The target is the gamma-butyrobetaine hydroxylase-like N-terminal domain-containing protein from Alphaproteobacteria.

Target sequence: MGLFSIERTQPVTDSKPWPTEIRLAKDKKQLTVAFDTGESHTFDAEYLRVCSPSAEVQGHSPAQKQTVPGKRDVGIMQIEPVGNYAVRIHFDDLHNTGIFSWDYFLKLARDRDEMWGGYLKDLEAKGLSRDPKPRK

Starting binder sequence: QLPDKYAEYMVILSERAYKLLMKAYKKLGASPKKFKKIFQKYMKKYPNGMLDPKQAAEFKAEVKAAMAQ

Co-folded model of the target and the binder:
């Protein structure tokens, strides 16, 4: 019988919020991450998609960052665990290269107005739209 | 019940969850050794700490049973 013997690389005393639950709405358009502080944050799938931390969206430098149009109706198909610190989100437009850490969800919640507002400004500046194009 | 209302649902165990649950477990007068063994077993079986609804129910039931001893 051993004590908890796993060596830790993180300080036990840090106060960083950690998730307790992840919930995907039945319509697959909203993801909620509940944290051990009692706070709970709900993210539209569109917001997660256009702010995905994937290199496909962020590029390899700030100058390469993409303004992804046409995602107003995007949904989430699957949430895949990555280590103990993140999830990979599989979107129904087949984007699946974004690994969303717990810290990144907190950033998305904290900086929502700046990040979403910046996205809308970028769309307008480039003559792009949130709306998907009709199929022919 | 509630998990059936979601397209996906996960419960997350962590070092902080361990400390909170251990503190609560001790207040109920139960053995810290038994809780620690159960928690270690689940973290070994599920190293990312992420439990689906069935796994979460199994964890809770095992903890509850250990408290009755």
């Amino acid at each position: 019988m051993g004590l908890f013997s796993i060596e830790r690389t993180q300080p036990v005393t840090d106060s960083k919020p950690w998730p307790t639950e992840i919930r995907l709405a039945k319509d697959k358009k909203q993801l909620t991450v509940a944290f051990d502080t009692g706070e709970s944050h709900t993210f539209d799938a569109e917001y997660l998609r256009v702010c995905s931390p994937s290199a496909e969206v962020q590029g390899h430098s700030p100058a390469q960052k993409q303004t992804v149009p046409g995602k107003r109706d995007v949904g989430i198909m699957q949430i895949e665990p990555v280590g103990n610190y993140a999830v990979r989100i599989h979107f129904d437009d087949l984007h699946n290269t974004g690994i969303f850490s717990w810290d990144y969800f907190l950033k998305l919640a904290r900086d929502r107005d700046e990040m979403w507002g910046g996205y809308l400004k970028d769309l307008e500046a480039k003559g792009l739209s949130r709306d998907p194009k009709p199929r022919k | 019940q509630l998990p059936d209302k979601y397209a996906e649902y996960m419960v997350i165990l962590s070092e902080r969850a361990y400390k909170l649950l251990m503190k609560a477990y001790k207040k109920l007068g139960a053995s810290p050794k038994k809780f620690k063994k159960i928690f270690q077993k689940y973290m070994k079986k599920y190293p990312n700490g992420m439990l689906d609804p069935k796994q979460a129910a199994e964890f809770k039931a095992e903890v509850k049973a250990a408290m009755a001893q």

Both the complexes and the binding outcomes described here are computed predictions, not laboratory measurements.

## Arg16 to Asn with Lys19 to Tyr

Problem: The working design is, for now, the starting binder. Arg16 and Lys19 both sit on its first helix. Is changing Arg16 to Asn and Lys19 to Tyr likely to be harmful to binding?

Solution: Yes, the pair is predicted to be strongly harmful, so the working design stays as it is. Arg16 forms a salt bridge with the target's Asp36, while Lys19 has no lasting contact. The changed binder has no reliable modelled position, so its new contacts cannot be read. Asn is uncharged, so the lost salt bridge is a likely factor.

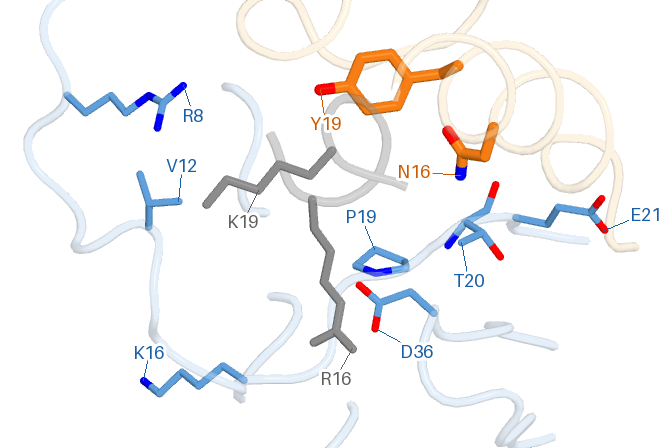
Arg16 to Asn and Lys19 to Tyr, laid onto the earlier design's pose, with the old side chains gray, the new ones orange and target residues including Lys16, Thr20 and Asp36 blue. The close-ups each come from a single predicted structure, whose polar contacts are dashed; the text follows the consensus of the predictions, so the two can differ.

## Glu8 to Ile with Met10 to Asn

Problem: Glu8 and Met10 lie on the binder's first strand. Does changing Glu8 to Ile and Met10 to Asn sacrifice binding strength?

Solution: Yes, predicted strength is plainly sacrificed, and neither change is kept. Glu8 packs against the target's Leu24 and Met10 against its Ile79 and Pro81. Each also makes a backbone hydrogen bond, to Leu24 and Ile22 respectively. The model of the variant is too uncertain to show what replaces these. Polar Asn is probably a poor match for the nonpolar surface that Met10 covers, but the pair leaves each change's share unknown.

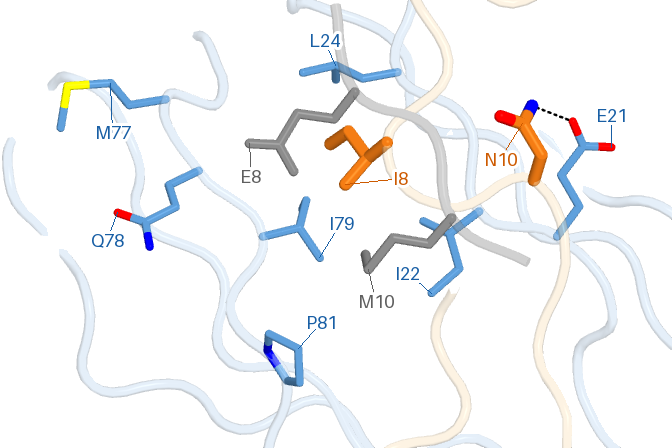
Glu8 to Ile and Met10 to Asn, with the target's Ile22, Leu24, Ile79 and Pro81 among the residues drawn.

## Ala7 to Leu with Ser14 to Asn

Problem: Ala7 is on the first strand, and Ser14 is in the loop that follows it. Does changing Ala7 to Leu and Ser14 to Asn undermine what the working design already does well against the target?

Solution: Yes, the model expects it to be badly undermined, and the working design is unchanged. Ala7 makes a backbone hydrogen bond with the target's Leu24 and packs on Leu24 and Lys28. Ser14 has only a slight contact with Trp18. No dependable pose emerges for the variant. Leu is much larger than Ala, so crowding at position 7 is a possible cause.

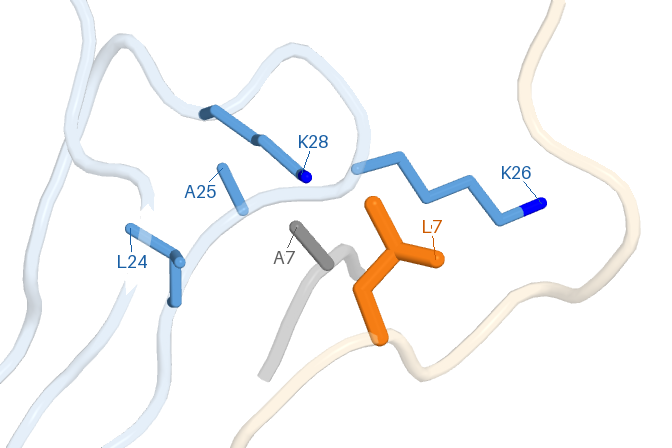
Ala7 to Leu beside the target's Leu24, Ala25, Lys26 and Lys28.

## Lys19 to Pro with Lys64 to Glu

Problem: Lys19 is on the first helix and Lys64 on the third. Comment on whether changing Lys19 to Pro and Lys64 to Glu favours or disfavours binding to the target.

Solution: It is predicted to do neither. The variant ranks about level with the working design, which is kept. Neither lysine has a steady contact with the target, and neither replacement gains one. With no contacts lost or won at these positions, a neutral result is unsurprising.

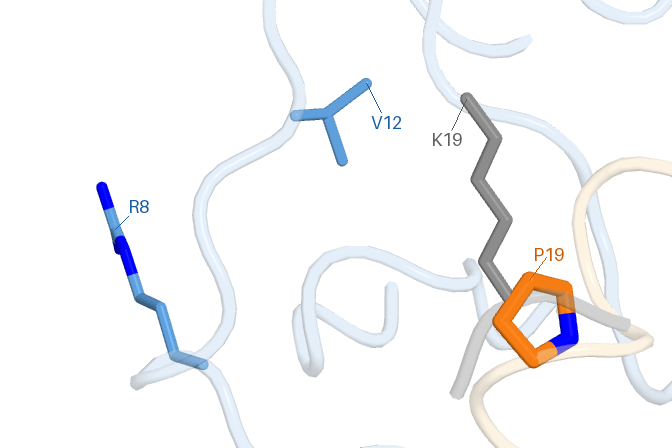
Lys19 to Pro, with the target's Arg8 and Val12 drawn.

## Val11 to Gly with Ile12 to Gln

Problem: Val11 and Ile12 are neighbours on the first strand. Indicate whether changing Val11 to Gly and Ile12 to Gln raises, lowers or preserves binding to the target.

Solution: It lowers predicted binding by a large margin, and both changes are dropped. Ile12 packs on the target's Pro19, Thr20, Ile22 and Trp102 and makes a backbone hydrogen bond with Thr20; Val11 only grazes Thr20. The variant's contacts cannot be read with confidence. Gln puts a polar group where a nonpolar side chain was packed, which probably contributes, although Gly11 may matter too.

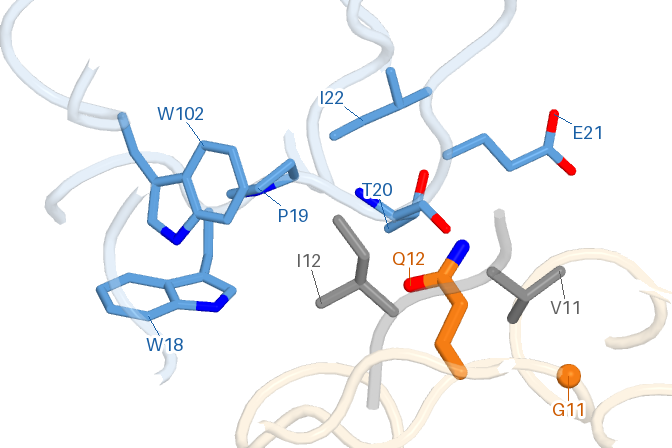
Val11 to Gly and Ile12 to Gln, laid onto the earlier design's pose, with the target's Pro19, Thr20, Ile22 and Trp102 among the residues drawn.

## Met10 to Phe with Ile12 to Val

Problem: Both positions return here, again on the first strand. Report the expected binding outcome of changing Met10 to Phe and Ile12 to Val relative to the working design.

Solution: Binding is likely improved, by a plain margin, and both changes are carried forward. Phe10 keeps the backbone hydrogen bond with the target's Ile22 and packs on Ile22 and Ile79, giving up Pro81. Val12 keeps its bond with Thr20 and its packing on Pro19, Thr20 and Ile22, but leaves Trp102. Nearby, Asn48 gains Pro81, while Met50 trades Asn84 and Trp102 for Ile22. Both new side chains are nonpolar, which seems to suit this surface.

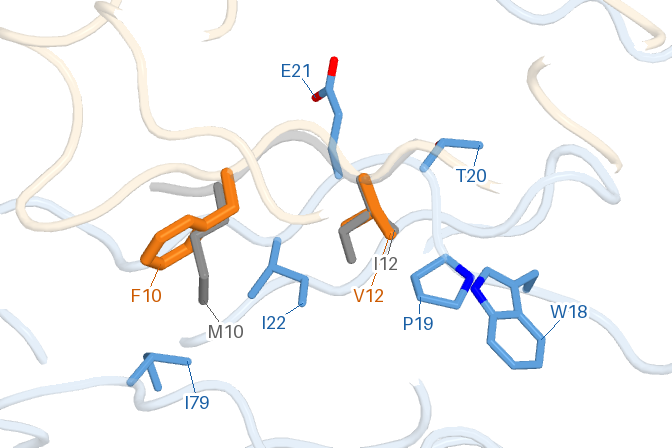
Met10 to Phe and Ile12 to Val, with the old binder laid onto the new pose and the target's Pro19, Thr20, Ile22 and Ile79 among the residues drawn.

## Ala7 to Arg with Glu8 to Asp

Problem: These two neighbours are on the first strand. Is changing Ala7 to Arg and Glu8 to Asp likely to be harmful to binding?

Solution: Yes, severely so by prediction, and the working design stands. Ala7 had a backbone hydrogen bond with the target's Leu24 and packed on Leu24, Lys26 and Lys28; Arg7 retains only a faint touch on Leu24. Asp8 keeps its backbone bond to Leu24 but loses its packing and the side-chain hydrogen bond to the backbone of Ile79. Tyr6 also loses Arg23 and Leu24. A positive Arg near two target lysines is probably unfavourable.

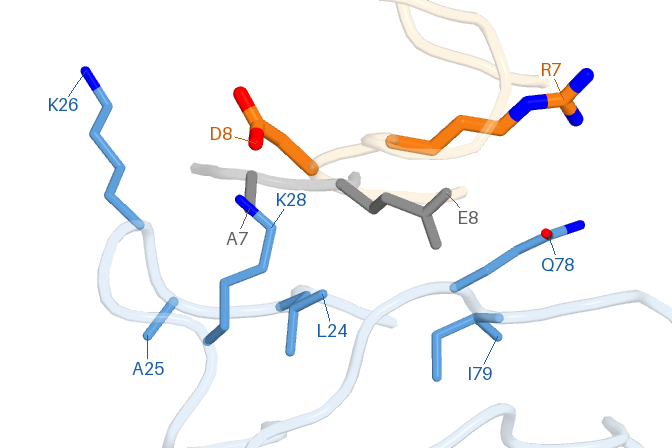
Ala7 to Arg and Glu8 to Asp, with the target's Leu24, Lys26, Lys28, Gln78 and Ile79 among the residues drawn.

## Arg16 to Glu with Leu21 to His

Problem: Both residues are on the first helix. Does changing Arg16 to Glu and Leu21 to His sacrifice binding strength?

Solution: Yes, a great deal of predicted strength is sacrificed, and neither change is adopted. Arg16 has a salt bridge with the target's Asp36 and hydrogen bonds at Ser15 and Lys16. Leu21 packs on the target's Leu3 and Phe4. The variant cannot be placed with confidence. Glu brings a negative charge towards Asp36, so repulsion is a reasonable inference, with the effect of His21 unresolved.

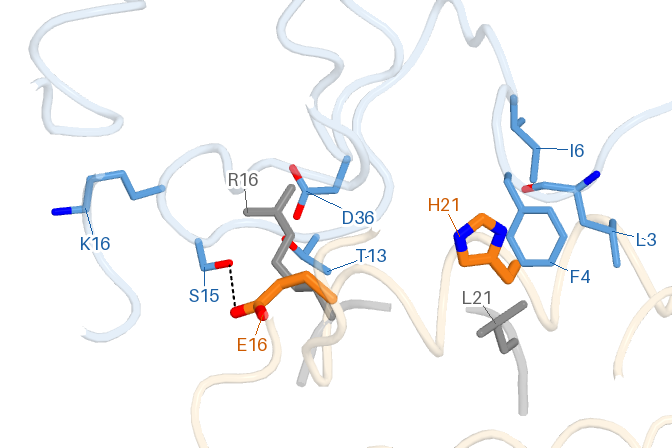
Arg16 to Glu and Leu21 to His, with the target's Leu3, Phe4, Ser15, Lys16 and Asp36 among the residues drawn.

## Arg16 to Lys with Leu21 to Phe

Problem: The same two helix positions take different residues. Does changing Arg16 to Lys and Leu21 to Phe undermine what the working design already does well against the target?

Solution: No, it is predicted to build on it, with a plain gain, and both changes join the working design. Lys16 keeps the salt bridge with the target's Asp36 and hydrogen bonds at Ser15 and Lys16, and adds packing on Trp18. Phe21 leaves Leu3 and Phe4 for Thr20, and the binder's Phe59 also lets go of Phe4. The retained positive charge probably helps; how much Phe21 adds is not separable.

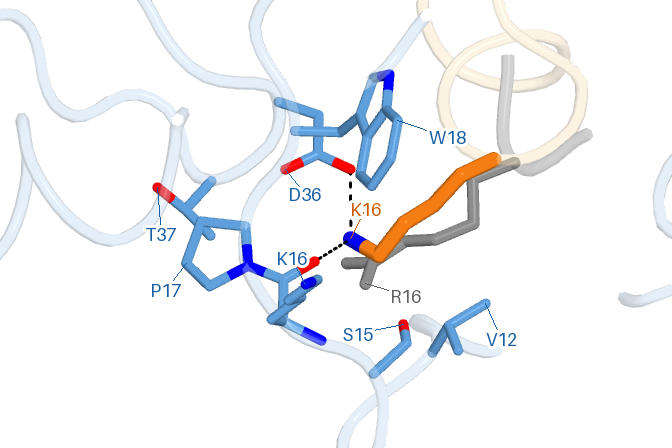
Arg16 to Lys, with the target's Ser15, Lys16, Trp18 and Asp36 among the residues drawn.

## Glu15 to Tyr with Asn48 to Lys

Problem: Glu15 is in the loop before the first helix, and Asn48 is in a later loop. Comment on whether changing Glu15 to Tyr and Asn48 to Lys favours or disfavours binding to the target.

Solution: It strongly disfavours predicted binding, and the working design is retained. Position 15 has no steady contact before or after. Lys48 keeps the packing on the target's Pro81 and even adds Gly83, while Phe21 loses Thr20. These contacts do not account for so large a drop.

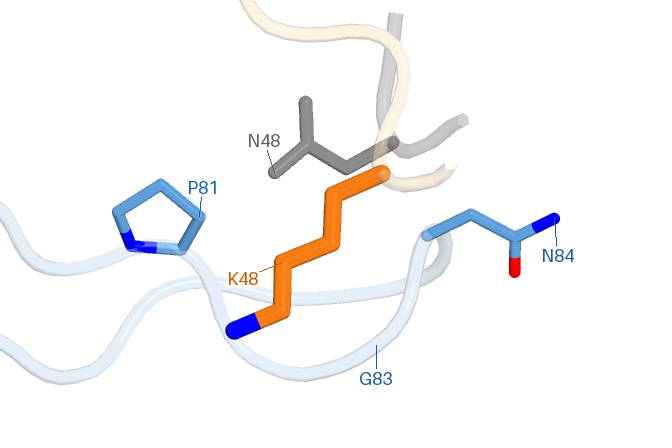
Asn48 to Lys beside the target's Pro81, Gly83 and Asn84.

## Tyr9 to Trp with Phe39 to Leu

Problem: Tyr9 is on the first strand and Phe39 on the second helix. Indicate whether changing Tyr9 to Trp and Phe39 to Leu raises, lowers or preserves binding to the target.

Solution: It lowers predicted binding sharply, so neither change is kept. Trp9 repeats Tyr9's contacts: a hydrogen bond to the target's Glu21 and packing on Glu21 and Arg23. Position 39 touches nothing steadily in either version. The one listed loss is Phe21's contact with Thr20, which hardly explains the size of the fall.

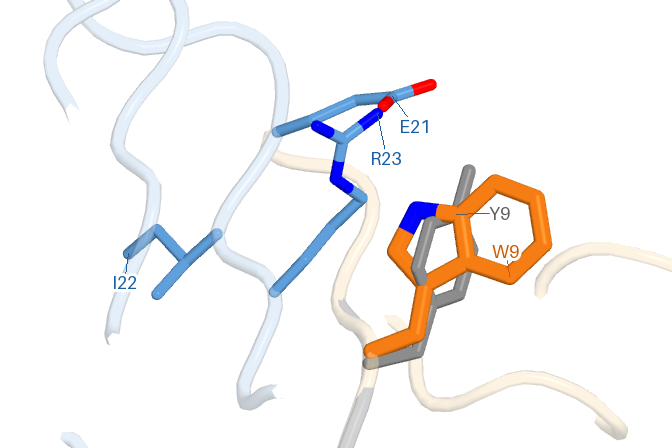
Tyr9 to Trp beside the target's Glu21, Ile22 and Arg23.

## Leu20 to Val with Pro53 to Ala

Problem: Leu20 is on the first helix and Pro53 on the third. Report the expected binding outcome of changing Leu20 to Val and Pro53 to Ala relative to the working design.

Solution: Binding is likely improved, again plainly, and both changes are carried forward. Val20 still packs on the target's Asp36, and position 53 has no steady contact either way. Met50 gains Trp102 but loses Ile22, and Asn48 loses Pro81. This mixed exchange gives no clear reason for the gain.

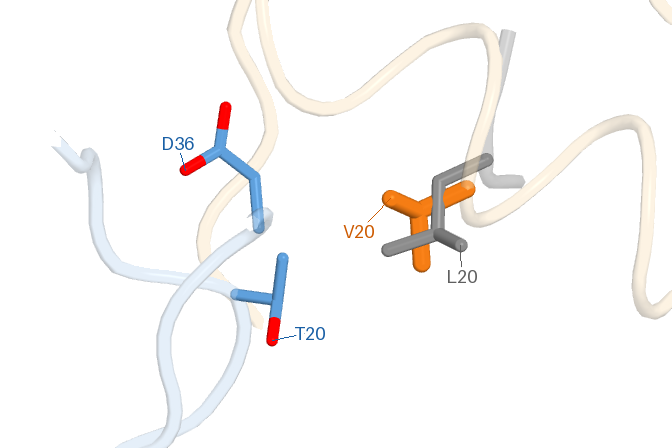
Leu20 to Val beside the target's Thr20 and Asp36.

## Glu8 to Leu with Ser14 to Val

Problem: Glu8 is on the first strand and Ser14 in the loop after it. Is changing Glu8 to Leu and Ser14 to Val likely to be harmful to binding?

Solution: Yes, the prediction is a large loss, and the working design is unchanged. Leu8 keeps the backbone bond with the target's Leu24 and the packing on Leu24, Gln78 and Ile79. What disappears is the side-chain hydrogen bond to Ile79's backbone, which nonpolar Leu cannot make; that may be part of the cause. Val14 still packs on Trp18. Elsewhere, Asn48 gains Pro81 and Gly83, and Met50 loses Trp102.

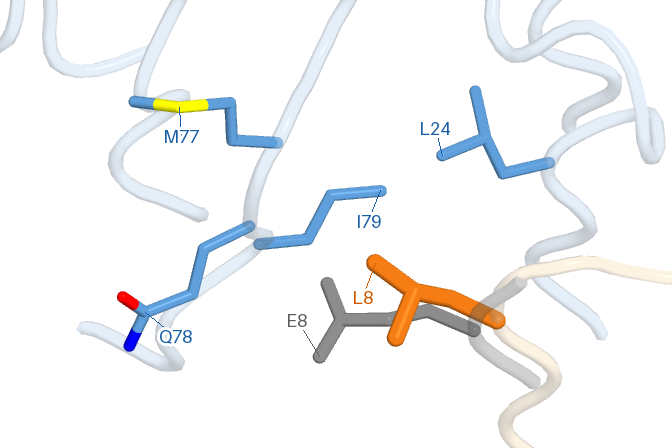
Glu8 to Leu beside the target's Leu24, Met77, Gln78 and Ile79.

## Tyr6 to Trp with Val12 to Asn

Problem: Tyr6 is in the loop leading into the first strand, and Val12 is on that strand. Does changing Tyr6 to Trp and Val12 to Asn sacrifice binding strength?

Solution: Yes, much of the predicted strength goes, and both changes are set aside. Tyr6 packs on the target's Arg23 and Leu24. Val12 packs on Pro19, Thr20 and Ile22, with a backbone hydrogen bond to Thr20. The variant's modelled position is unreliable, so nothing can be said of its contacts. Polar Asn in a largely nonpolar spot is a likely contributor; Trp6 cannot be judged separately.

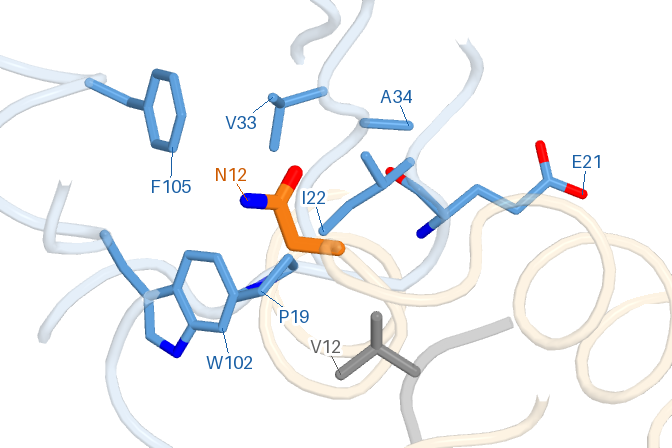
Val12 to Asn, laid onto the earlier design's pose, with the target's Pro19, Ile22 and Trp102 among the residues drawn.

## Tyr6 to His with Glu8 to Arg

Problem: Tyr6 is in the leading loop and Glu8 on the strand. Does changing Tyr6 to His and Glu8 to Arg undermine what the working design already does well against the target?

Solution: Yes, predicted binding is heavily undermined, and the working design stays. His6 loses Tyr6's contacts with the target's Arg23 and Leu24. Arg8 keeps Leu24 but swaps Gln78 and Ile79 for Lys26, and Ala7 between them loses its backbone bond and packing. Placing Arg against Lys26 brings like charges together, a plausible part of the loss.

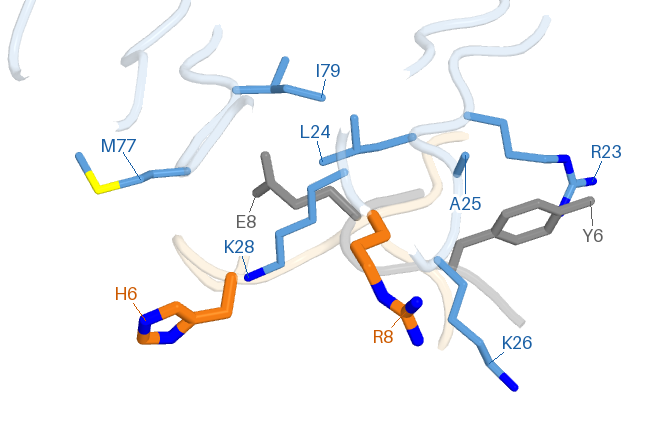
Tyr6 to His and Glu8 to Arg, with the target's Arg23, Leu24, Lys26 and Ile79 among the residues drawn.

## Glu8 to Asp with Lys16 to Leu

Problem: Glu8 is on the first strand and Lys16 on the first helix. Comment on whether changing Glu8 to Asp and Lys16 to Leu favours or disfavours binding to the target.

Solution: It strongly disfavours predicted binding, and neither change is taken up. Asp8 gains a salt bridge with the target's Lys28 but loses Gln78, Ile79 and the hydrogen bond to Ile79's backbone. Leu16 still packs on Trp18 but loses the salt bridge with Asp36, as an uncharged side chain must. Phe10 also loses Ile22. The lost charge pairing probably matters, though the two changes are not separated.

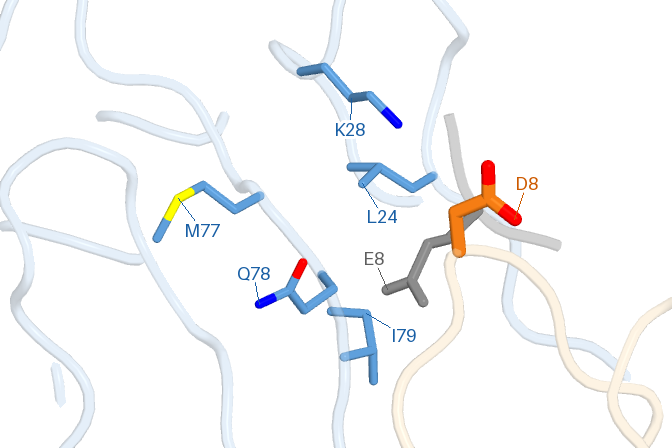
Glu8 to Asp, with the target's Leu24, Lys28, Gln78 and Ile79 among the residues drawn.

## Lys5 to Arg with Tyr6 to Leu

Problem: Both residues are in the loop before the first strand. Indicate whether changing Lys5 to Arg and Tyr6 to Leu raises, lowers or preserves binding to the target.

Solution: It preserves predicted binding at about the same level, so the working design is kept. Arg5 packs on the target's Pro81, where Lys5 only brushed Lys26. Leu6 trades Arg23 and Leu24 for Gln78, Glu80 and His90. Ala7's backbone bond moves from Leu24 to Ile79, and Glu8 gains a salt bridge with Lys28. The new contacts may offset the lost ones.

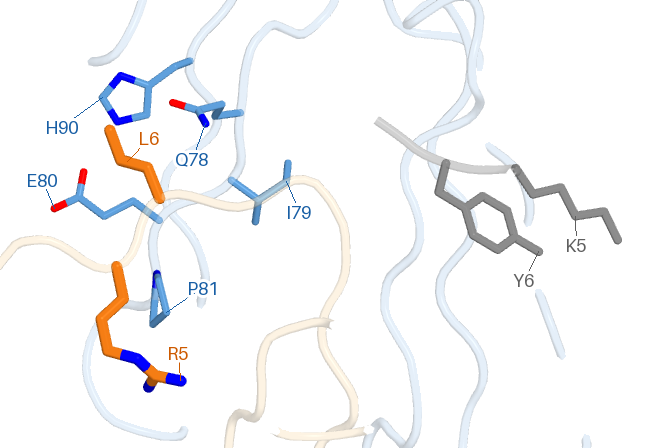
Lys5 to Arg and Tyr6 to Leu, with the old binder laid onto the new pose and the target's Gln78, Glu80, Pro81 and His90 among the residues drawn.

## The final design

The best design overall is the working design reached with Leu20 to Val and Pro53 to Ala. It also carries Met10 to Phe, Ile12 to Val, Arg16 to Lys and Leu21 to Phe, and is predicted to bind far better than the starting binder.

Final binder sequence: QLPDKYAEYFVVLSEKAYKVFMKAYKKLGASPKKFKKIFQKYMKKYPNGMLDAKQAAEFKAEVKAAMAQ

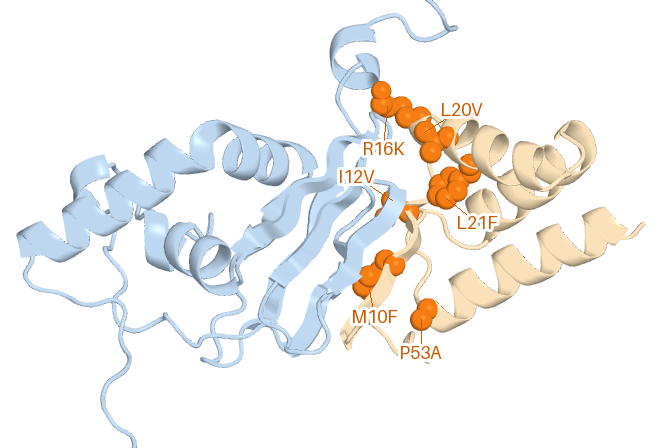
The whole final complex, with the target pale blue, the binder pale orange and the side chains that differ from the start shown as orange spheres.

## What this target wants from a binder

The predictions favor a first strand that runs along the target's Thr20 to Leu24 with its backbone hydrogen bonds intact. Positions 10 and 12 want nonpolar side chains: Phe and Val came in with a gain, while every variant with a polar residue at either place lost. Position 7 appears to want something small, since Leu and Arg both came with large losses. Position 8 favors Glu, which can reach the backbone of Ile79; Ile, Asp, Leu and Arg all accompanied losses, even when Asp found a salt bridge with Lys28.

On the first helix, position 16 wants a positive charge facing the target's Asp36. Arg and Lys serve, whereas Asn, Glu and Leu went with large losses. Position 21 accepts Phe, though its share of that gain is unknown.

Some lessons are looser. Tyr6 can apparently give way to Leu, but His and Trp appeared only in losing pairs. Tyr9 and Asn48 are best left alone, for reasons the contacts do not reveal. Because every variant combined two changes, each of these preferences is an inference to be tested one change at a time.